Biochemist: The target is the endoribonuclease YbeY from Gammaproteobacteria: MSDSGVLQVDLQFADAGFSVPDDADWASWVGAALSVGGRPVAGIVTVRLVSEDESAELNFSYRNKPGATNVLAFPGPGDELVMPNVELELGDLVICLPVACREAEEQGKRPVDHLAHLVVHGTLHLIGYDHEQEADAGRMESLEVRVLGGLGLANPYADPEQITDNRL

The starting nanobody, numbered sequentially, is: QVQLQESGGGLVQAGGSLRLSCAASGSTLGIVRMGWYRQAPGKLRELVAAITVVGAIRYADSVKGRFTISRDNAKNTVYLQMNSLKAEDTAVYYCNALRAADGTRSQYWGQGTQVTVSS

Folding the sequences together gives this model.
């Protein structure tokens, strides 16, 4: 049985001075989220690492909220374009690296574990999961726990007193 | 609610250049991707180039190295610089914009501009 499709994850650094953990595996994180989220492990995702200033500009322009945030998800055009042989653009994730690192420290996590969570969270948004309603949030969090567990990572929701809902 | 106005098409000899422009107007807040597609007679519309709000750029293989897409965010305008044009580039070129808001995606298309490359 053959699979058709290639997952491509393009990483952008807004600042050449940014540093990410050596063991970050962006494609594995996106792929795991797609698989558990019920989608083919295929398509194109861009992950852009940005400063607080760029995050804040995007957060204001597209969500009308002040300040930088940890991750923003911008879905791609979807299947509605009639383009055989065109790989599906799933969308872009924008991660504010300073915010993500600060959150990891505050939560007692390794930076790589927190980045994995943010990428999984953002990827689920790109494929249509939502957490605006409480029932939807529980379903999405359950998927995130399964994805992260399959990656060998701890449940980020295991300590409710440490959870502050600054998520998208 | 988004209107796209293309310009810059025309007749050009092989090896020549053209620059296409597409200005977005109307409800332009929330545009996260703009790009160019083309369609030759009897063929499916195909991606030529696209650029997203984060500056991610994609080109069709057939135009890499010859075409350059750019965006002026202040003017909500996307440009396609087309160099070293070939007869197979002859097509109607369509501007496309993707607007994303509140979990909803909407795509908008221009009317198209003809590019004809003569030998």
């Amino acid at each position: 049985m053959s699979d058709s499709g290639v997952l491509q994850v393009d990483l952008q650094f807004a600042d050449a001075g940014f540093s990410v953990p050596d063991d970050a595996d962006w494609a594995s994180w996106v792929g795991a989220a797609l698989s558990v989220g019920g989608r083919p492990v295929a398509g194109i995702v861009t992950v852009r690492l940005v400063s607080e200033d760029e995050s804040a500009e995007l957060n204001f322009s597209y969500r009308n909220k002040p300040g930088a945030t940890n991750v923003l998800a911008f879905p791609g055009p979807g299947d509605e374009l009639v383009m055989p042989n065109v790989e599906l653009e799933l969308g872009d994730l924008v991660i504010c690296l300073p915010v993500a690192c600060r959150e990891a420290e505050e939560q007692g996590k390794r930076p790589v574990d927190h980045l994995a969570h943010l990428v999984v969270h953002g990827t689920l948004h790109l494929i249509g999961y939502d957490h605006e309603q409480e029932a939807d949030a529980g379903r999405m969090e359950s998927l995130e726990v399964r994805v992260l567990g399959g990656l060998g990572l701890a449940n980020p929701y295991a300590d409710p007193e440490q959870i502050t809902d600054n998520r998208l | 609610q988004v209107q796209l106005q293309e310009s810059g098409g025309g007749l050009v000899q092989a090896g020549g250049s053209l620059r296409l422009s597409c200005a977005a107007s109307g409800s332009t807040l929330g545009i996260v991707r703009m790009g160019w597609y083309r369609q030759a007679p009897g063929k499916l519309r195909e991606l030529v180039a696209a650029i997203t709000v984060v500056g991610a750029i994609r080109y069709a293989d057939s135009v890499k190295g010859r075409f350059t897409i750019s965006r002026d965010n202040a003017k909500n305008t996307v440009y396609l610089q087309m160099n070293s044009l070939k007869a197979e580039d002859t097509a109607v070129y369509y501007c496309n914009a993707l607007r994303a808001a509140d979990g909803t995606r909407s795509q908008y298309w221009g009317q198209g501009t003809q590019v004809t490359v003569s030998s």

Structural biologist: All the structures and binding effects we discuss are computed, not measured.

Biochemist: What does V54->T + A56->Q + L98->I do to the nanobody?

Structural biologist: Predicted binding is weaker. In CDR2, V54 packs against the target's R48 and D92; threonine keeps R48, reaches F74 and hydrogen-bonds to D92. Q56 trades packing on the target's T46 for a hydrogen bond to Q12. In CDR3, L98 covers the target's G76 and P77, but isoleucine covers only P77. The new polar contacts may not repay the lost packing, though no single mutation can be blamed.

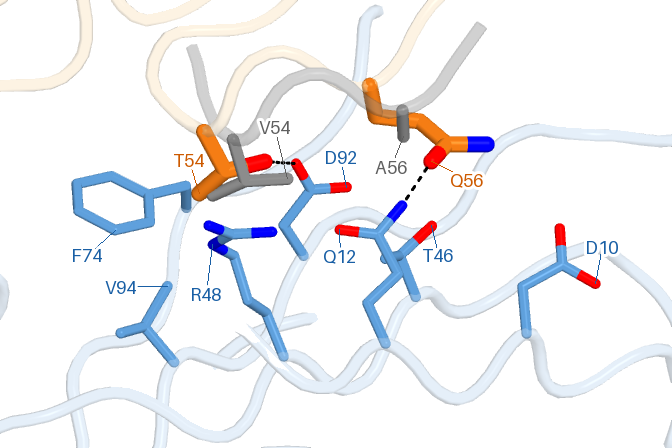
V54->T and A56->Q near the target's Q12, T46, R48 and D92, with old side chains gray, new ones orange and target residues blue. Here and below, any dashes link polar atoms that lie close in one sampled model; the discussion ignores those that don't recur across predictions.

Biochemist: And G55->A + R58->Q + Q107->F?

Structural biologist: This variant is predicted to bind better and becomes the working design. In CDR3, Q107's hydrogen bond to the backbone of the target's P77 gives way to a ring lying against P77, E80 and L81. In CDR2, Q58 gives up arginine's salt bridge to the target's E89 and its contact with I44, but still hydrogen-bonds to the E87 backbone. Position 55 only grazes the target's Q12 either way. Wider coverage of the P77 loop could help, but the credit belongs to the set.

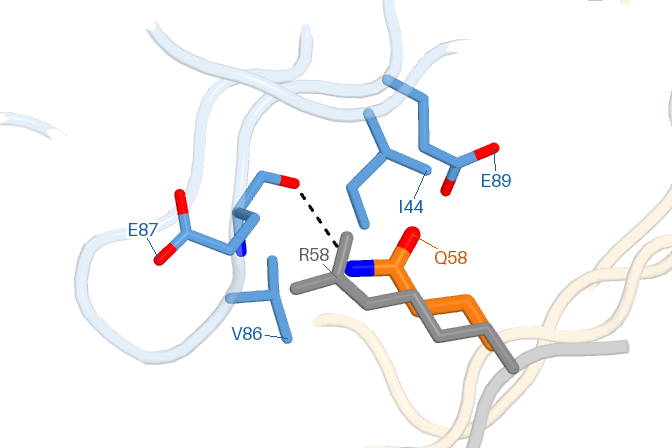
R58->Q beside the target's I44, V86, E87 and E89.

Biochemist: What about T52->R alone?

Structural biologist: It weakens predicted binding. T52, in CDR2, packs against the target's D92 and hydrogen-bonds to it. Arginine forms salt bridges with E89 and D92 and a hydrogen bond to T46, yet the binder's A56 loses T46 and its framework L47 loses V86. I infer that the long side chain disturbs the surrounding fit despite its complementary charge.

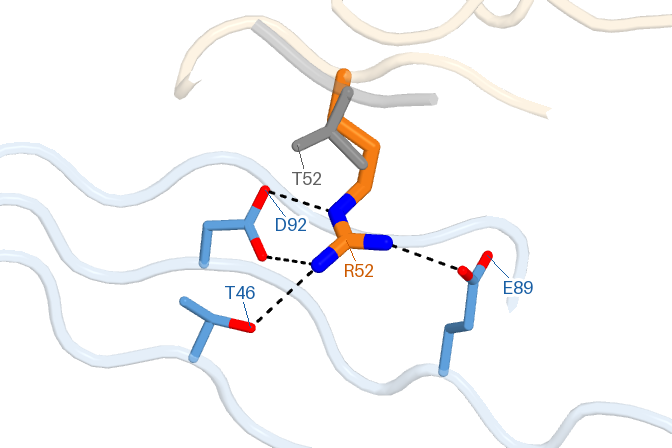
T52->R among the target's T46, E89 and D92.

Biochemist: How does L29->T + L98->N + A100->D fare?

Structural biologist: It is predicted to bind worse than the working design. CDR1 position 29 has little contact before or after. In CDR3, D100 swaps alanine's packing on the target's P75 for a salt bridge with R63, while N98 only brushes G76 and P77. Polar groups probably suit this proline-rich stretch less well than the hydrocarbon they replace.

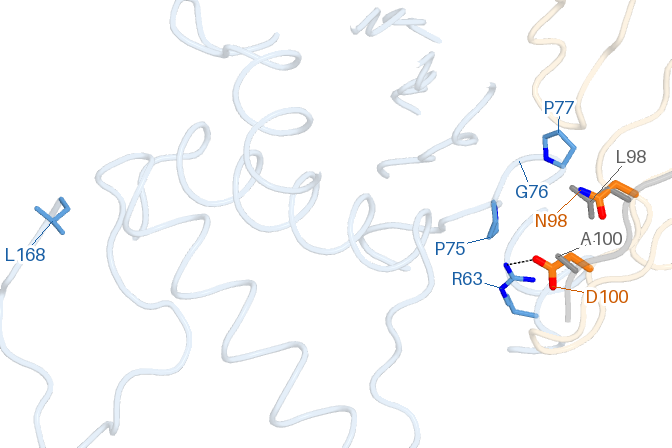
L98->N and A100->D with the target's R63, P75, G76 and P77.

Biochemist: Take G30->I + L98->T + R105->Y.

Structural biologist: Here predicted binding is weaker. I30 adds packing on the target's helical Y62, but T98 lets go of G76 and P77. In CDR3, Y105 still rests on the target's P75 and hydrogen-bonds to its backbone, whereas arginine bonds to the backbones of G76 and P77. The binder's V32 and A100 also lose packing. A looser hold on that stretch may outweigh the gain at Y62.

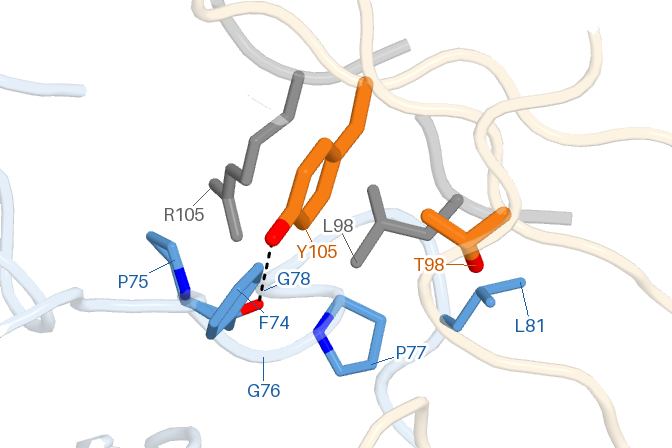
R105->Y and L98->T along the target's P75, G76, P77 and L81.

Biochemist: What happens with N96->K?

Structural biologist: The variant is predicted to bind worse. N96, at the base of CDR3, lightly touches the target's L81, and lysine finds no stable partner. The binder's R105 also loses its packing on P75 and its hydrogen bond to P77, so the cost may be indirect, through the way CDR3 sits.

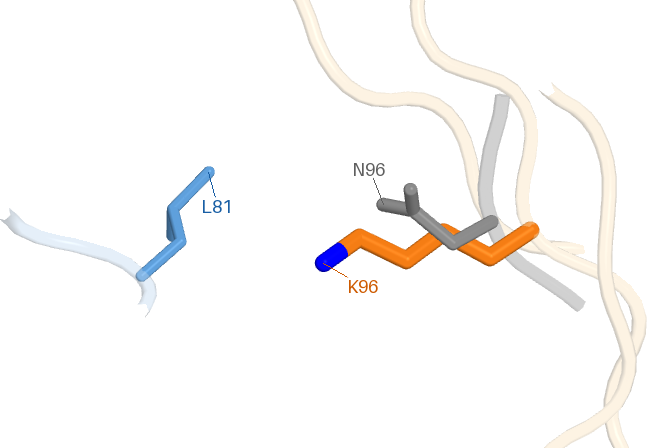
N96->K near the target's L81.

Biochemist: And A50->D?

Structural biologist: Predicted binding is much weaker. A50, in CDR2, sits at the edge of contact with the target's E89. Aspartate puts a second negative charge there, and repulsion is the likely explanation.

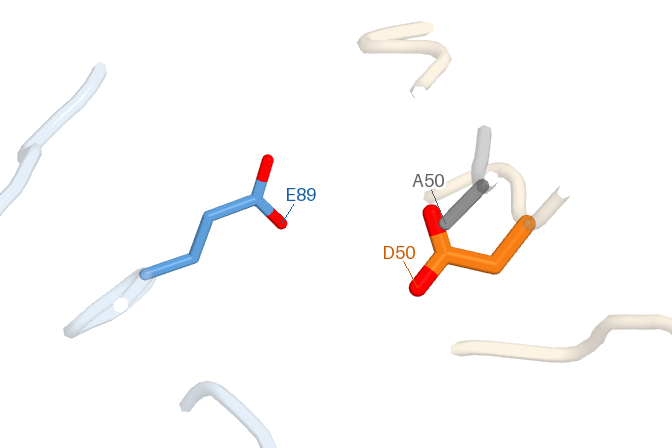
A50->D next to the target's E89.

Biochemist: What comes of L29->Y + G30->S + T52->N?

Structural biologist: Predicted binding is about the same, so the working design stays. Y29 makes no lasting contact, and S30, like glycine, just skims the target's Y62. N52 keeps a hydrogen bond to the target's D92 and adds one to E89, while the binder's V32 loses F74. A compact, neutral polar group seems acceptable at 52, at least in this combination.

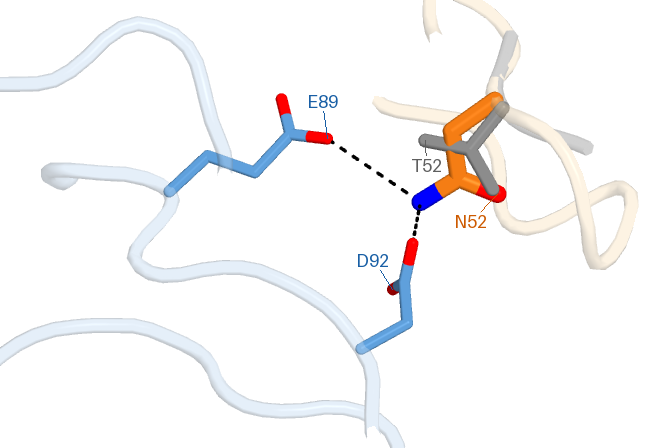
T52->N with the target's E89 and D92.

Biochemist: How about V53->I + A55->P + F107->S?

Structural biologist: Predicted binding is essentially unchanged, and these mutations are not kept. In CDR2, I53 packs against the target's Y62 and F74 just as valine does, and P55 gains a backbone hydrogen bond to Q12. S107 gives up the ring's packing on P77, E80 and L81, while the binder's L47 picks up M83. Gains and losses may cancel, so I cannot call F107 indispensable.

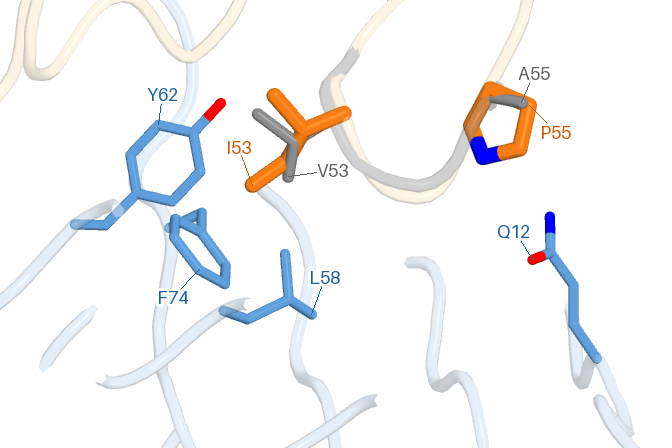
V53->I and A55->P near the target's Q12, L58, Y62 and F74.

Biochemist: What does R33->Y do?

Structural biologist: It makes predicted binding stronger and joins the working design. In CDR1, R33 packs on the target's P77 and forms a salt bridge with E89; tyrosine loses the charge pairing but packs against both. In CDR2, T52 now also contacts E89, V53 gains a backbone hydrogen bond to D92, and V54 packs on Q12. Aromatic rings sit well against proline, and this one may also let CDR2 settle closer.

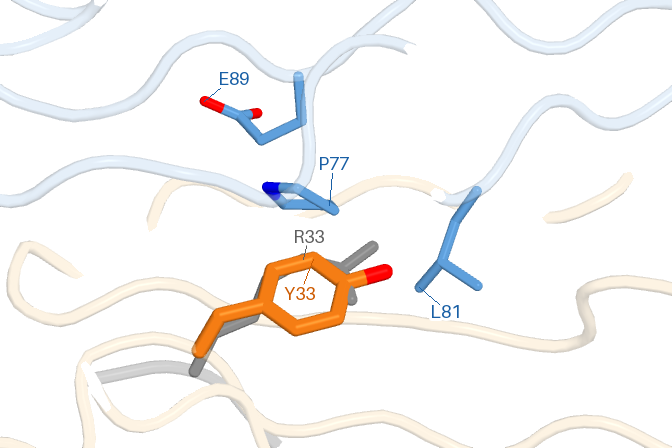
R33->Y beside the target's P77, L81 and E89.

Biochemist: And Y33->W from there?

Structural biologist: Tryptophan is predicted to bind worse than tyrosine, so Y33 stays. It packs on the same target residues, P77 and E89, and the binder's R105 even regains a hydrogen bond to the G76 backbone. The contacts do not explain the drop.

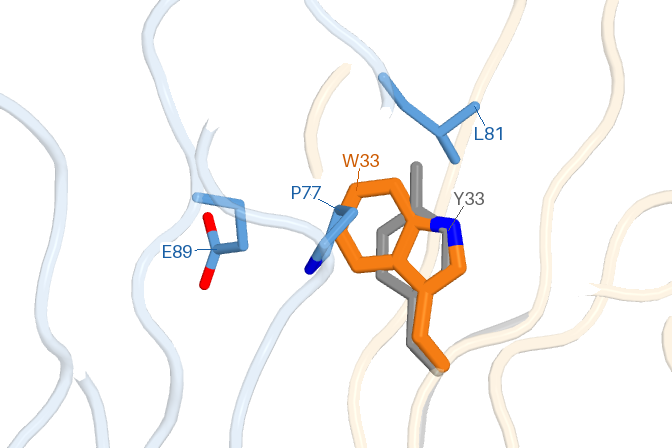
Y33->W beside the target's P77, L81 and E89.

Biochemist: What about T52->R + Q58->R + R105->K?

Structural biologist: That variant is predicted to bind far worse. Salt bridges appear from R52 to the target's E89 and D92, from R58 to E87 and E89, and from K105 to E80. But the binder's Y33 loses its packing on E89, and V53 and V54 lose backbone hydrogen bonds to D92 and Q12, respectively. Exposed charge pairs often earn little because water competes for them, and here they seem to displace a closer fit. R52 is also unfavorable alone, though its share here is unknown.

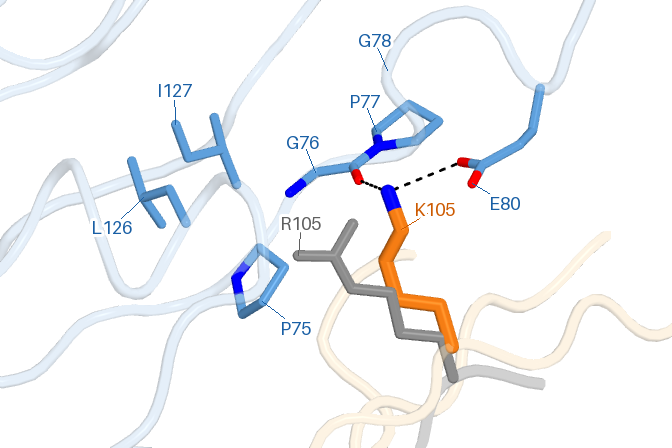
R105->K near the target's P75, G76, P77, E80 and L126.

Biochemist: How does V53->N + V54->I + L98->Q turn out?

Structural biologist: Predicted binding is far weaker, and no reliable bound arrangement emerges, so I cannot describe new contacts. In the working design, V53 lies against the target's Y62 and F74, V54 against Q12, T46, R48 and D92, and L98 against G76 and P77. Making two of those side chains polar while enlarging the third plausibly undermines several supports at once.

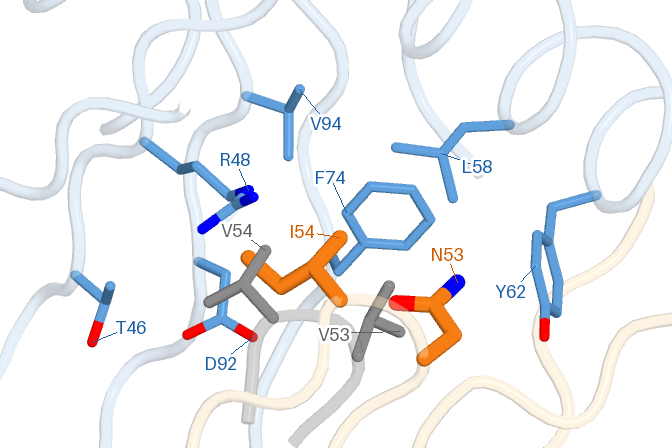
V54->I and V53->N with the target's T46, R48, Y62, F74 and D92.

Biochemist: What is the effect of I31->D?

Structural biologist: It is predicted to bind much worse. Either residue at this CDR1 position hardly reaches the target's Y62, so direct contact does not account for it. The binder's V53 and V54 do lose their backbone hydrogen bonds to D92. Perhaps isoleucine helps shape the binding loops, or an added negative charge is unwelcome near this acidic surface.

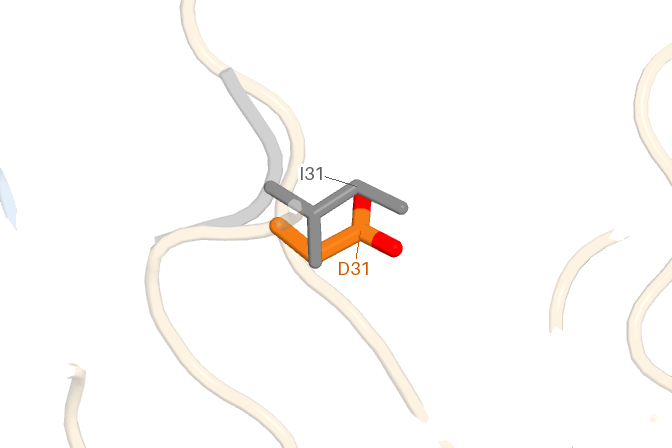
I31->D, with no target residue close enough to be drawn.

Biochemist: And V53->H?

Structural biologist: Predicted binding is far weaker, and the model cannot place the nanobody with confidence. Valine packs against the target's Y62 and F74 while its backbone hydrogen-bonds to D92. Isoleucine is tolerated in combination, whereas histidine alone and the variant containing asparagine fare badly, which suggests this spot needs an aliphatic side chain.

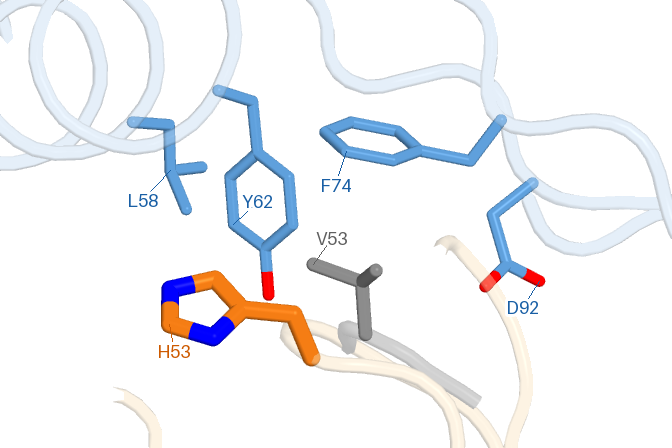
V53->H near the target's L58, Y62, F74 and D92.

Biochemist: Which design is best overall?

Structural biologist: The one carrying R33->Y + G55->A + R58->Q + Q107->F. It is predicted to bind far better than the starting nanobody, with a confidently modelled interface. Its sequence is: QVQLQESGGGLVQAGGSLRLSCAASGSTLGIVYMGWYRQAPGKLRELVAAITVVAAIQYADSVKGRFTISRDNAKNTVYLQMNSLKAEDTAVYYCNALRAADGTRSFYWGQGTQVTVSS

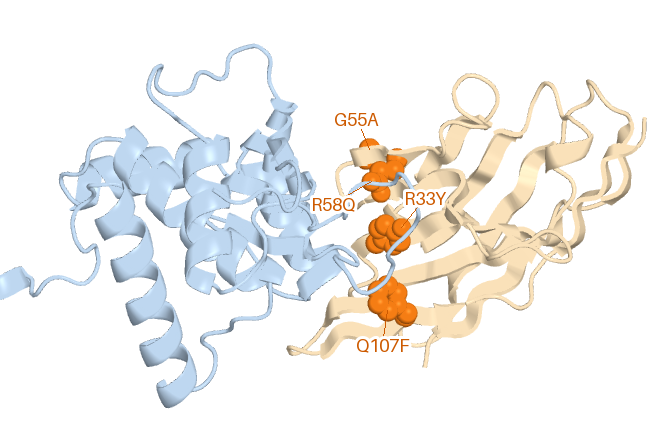
The final complex, with the target pale blue, the binder pale orange and side chains that differ from the start as orange spheres.

Biochemist: So what does this target want from a binder?

Structural biologist: The predictions favor close packing and backbone hydrogen bonds over added salt bridges. In CDR2, that means a branched aliphatic residue at 53 against the target's Y62 and F74, valine at 54 with its backbone bonded to Q12 and D92, and a compact neutral hydrogen-bonder at 52 facing D92. At binder position 33, tyrosine is preferred to arginine or tryptophan for spanning P77 and E89.

In CDR3, L98, A100 and R105 cover the target's P75 to P77. Every variant replacing L98 is predicted to bind worse, although each carries other mutations. F107 and the framework's Y37, L47 and W109 cover the loop containing the target's L81 and M83; F107, like A55 and Q58, is supported only as part of a set.

The predictions argue against aspartate at binder positions 31 and 50, arginine at 52, lysine at 96 and polar side chains at 53. Even beside the target's acidic E89 and D92, they favor a neutral side chain that fits over a long, positively charged one.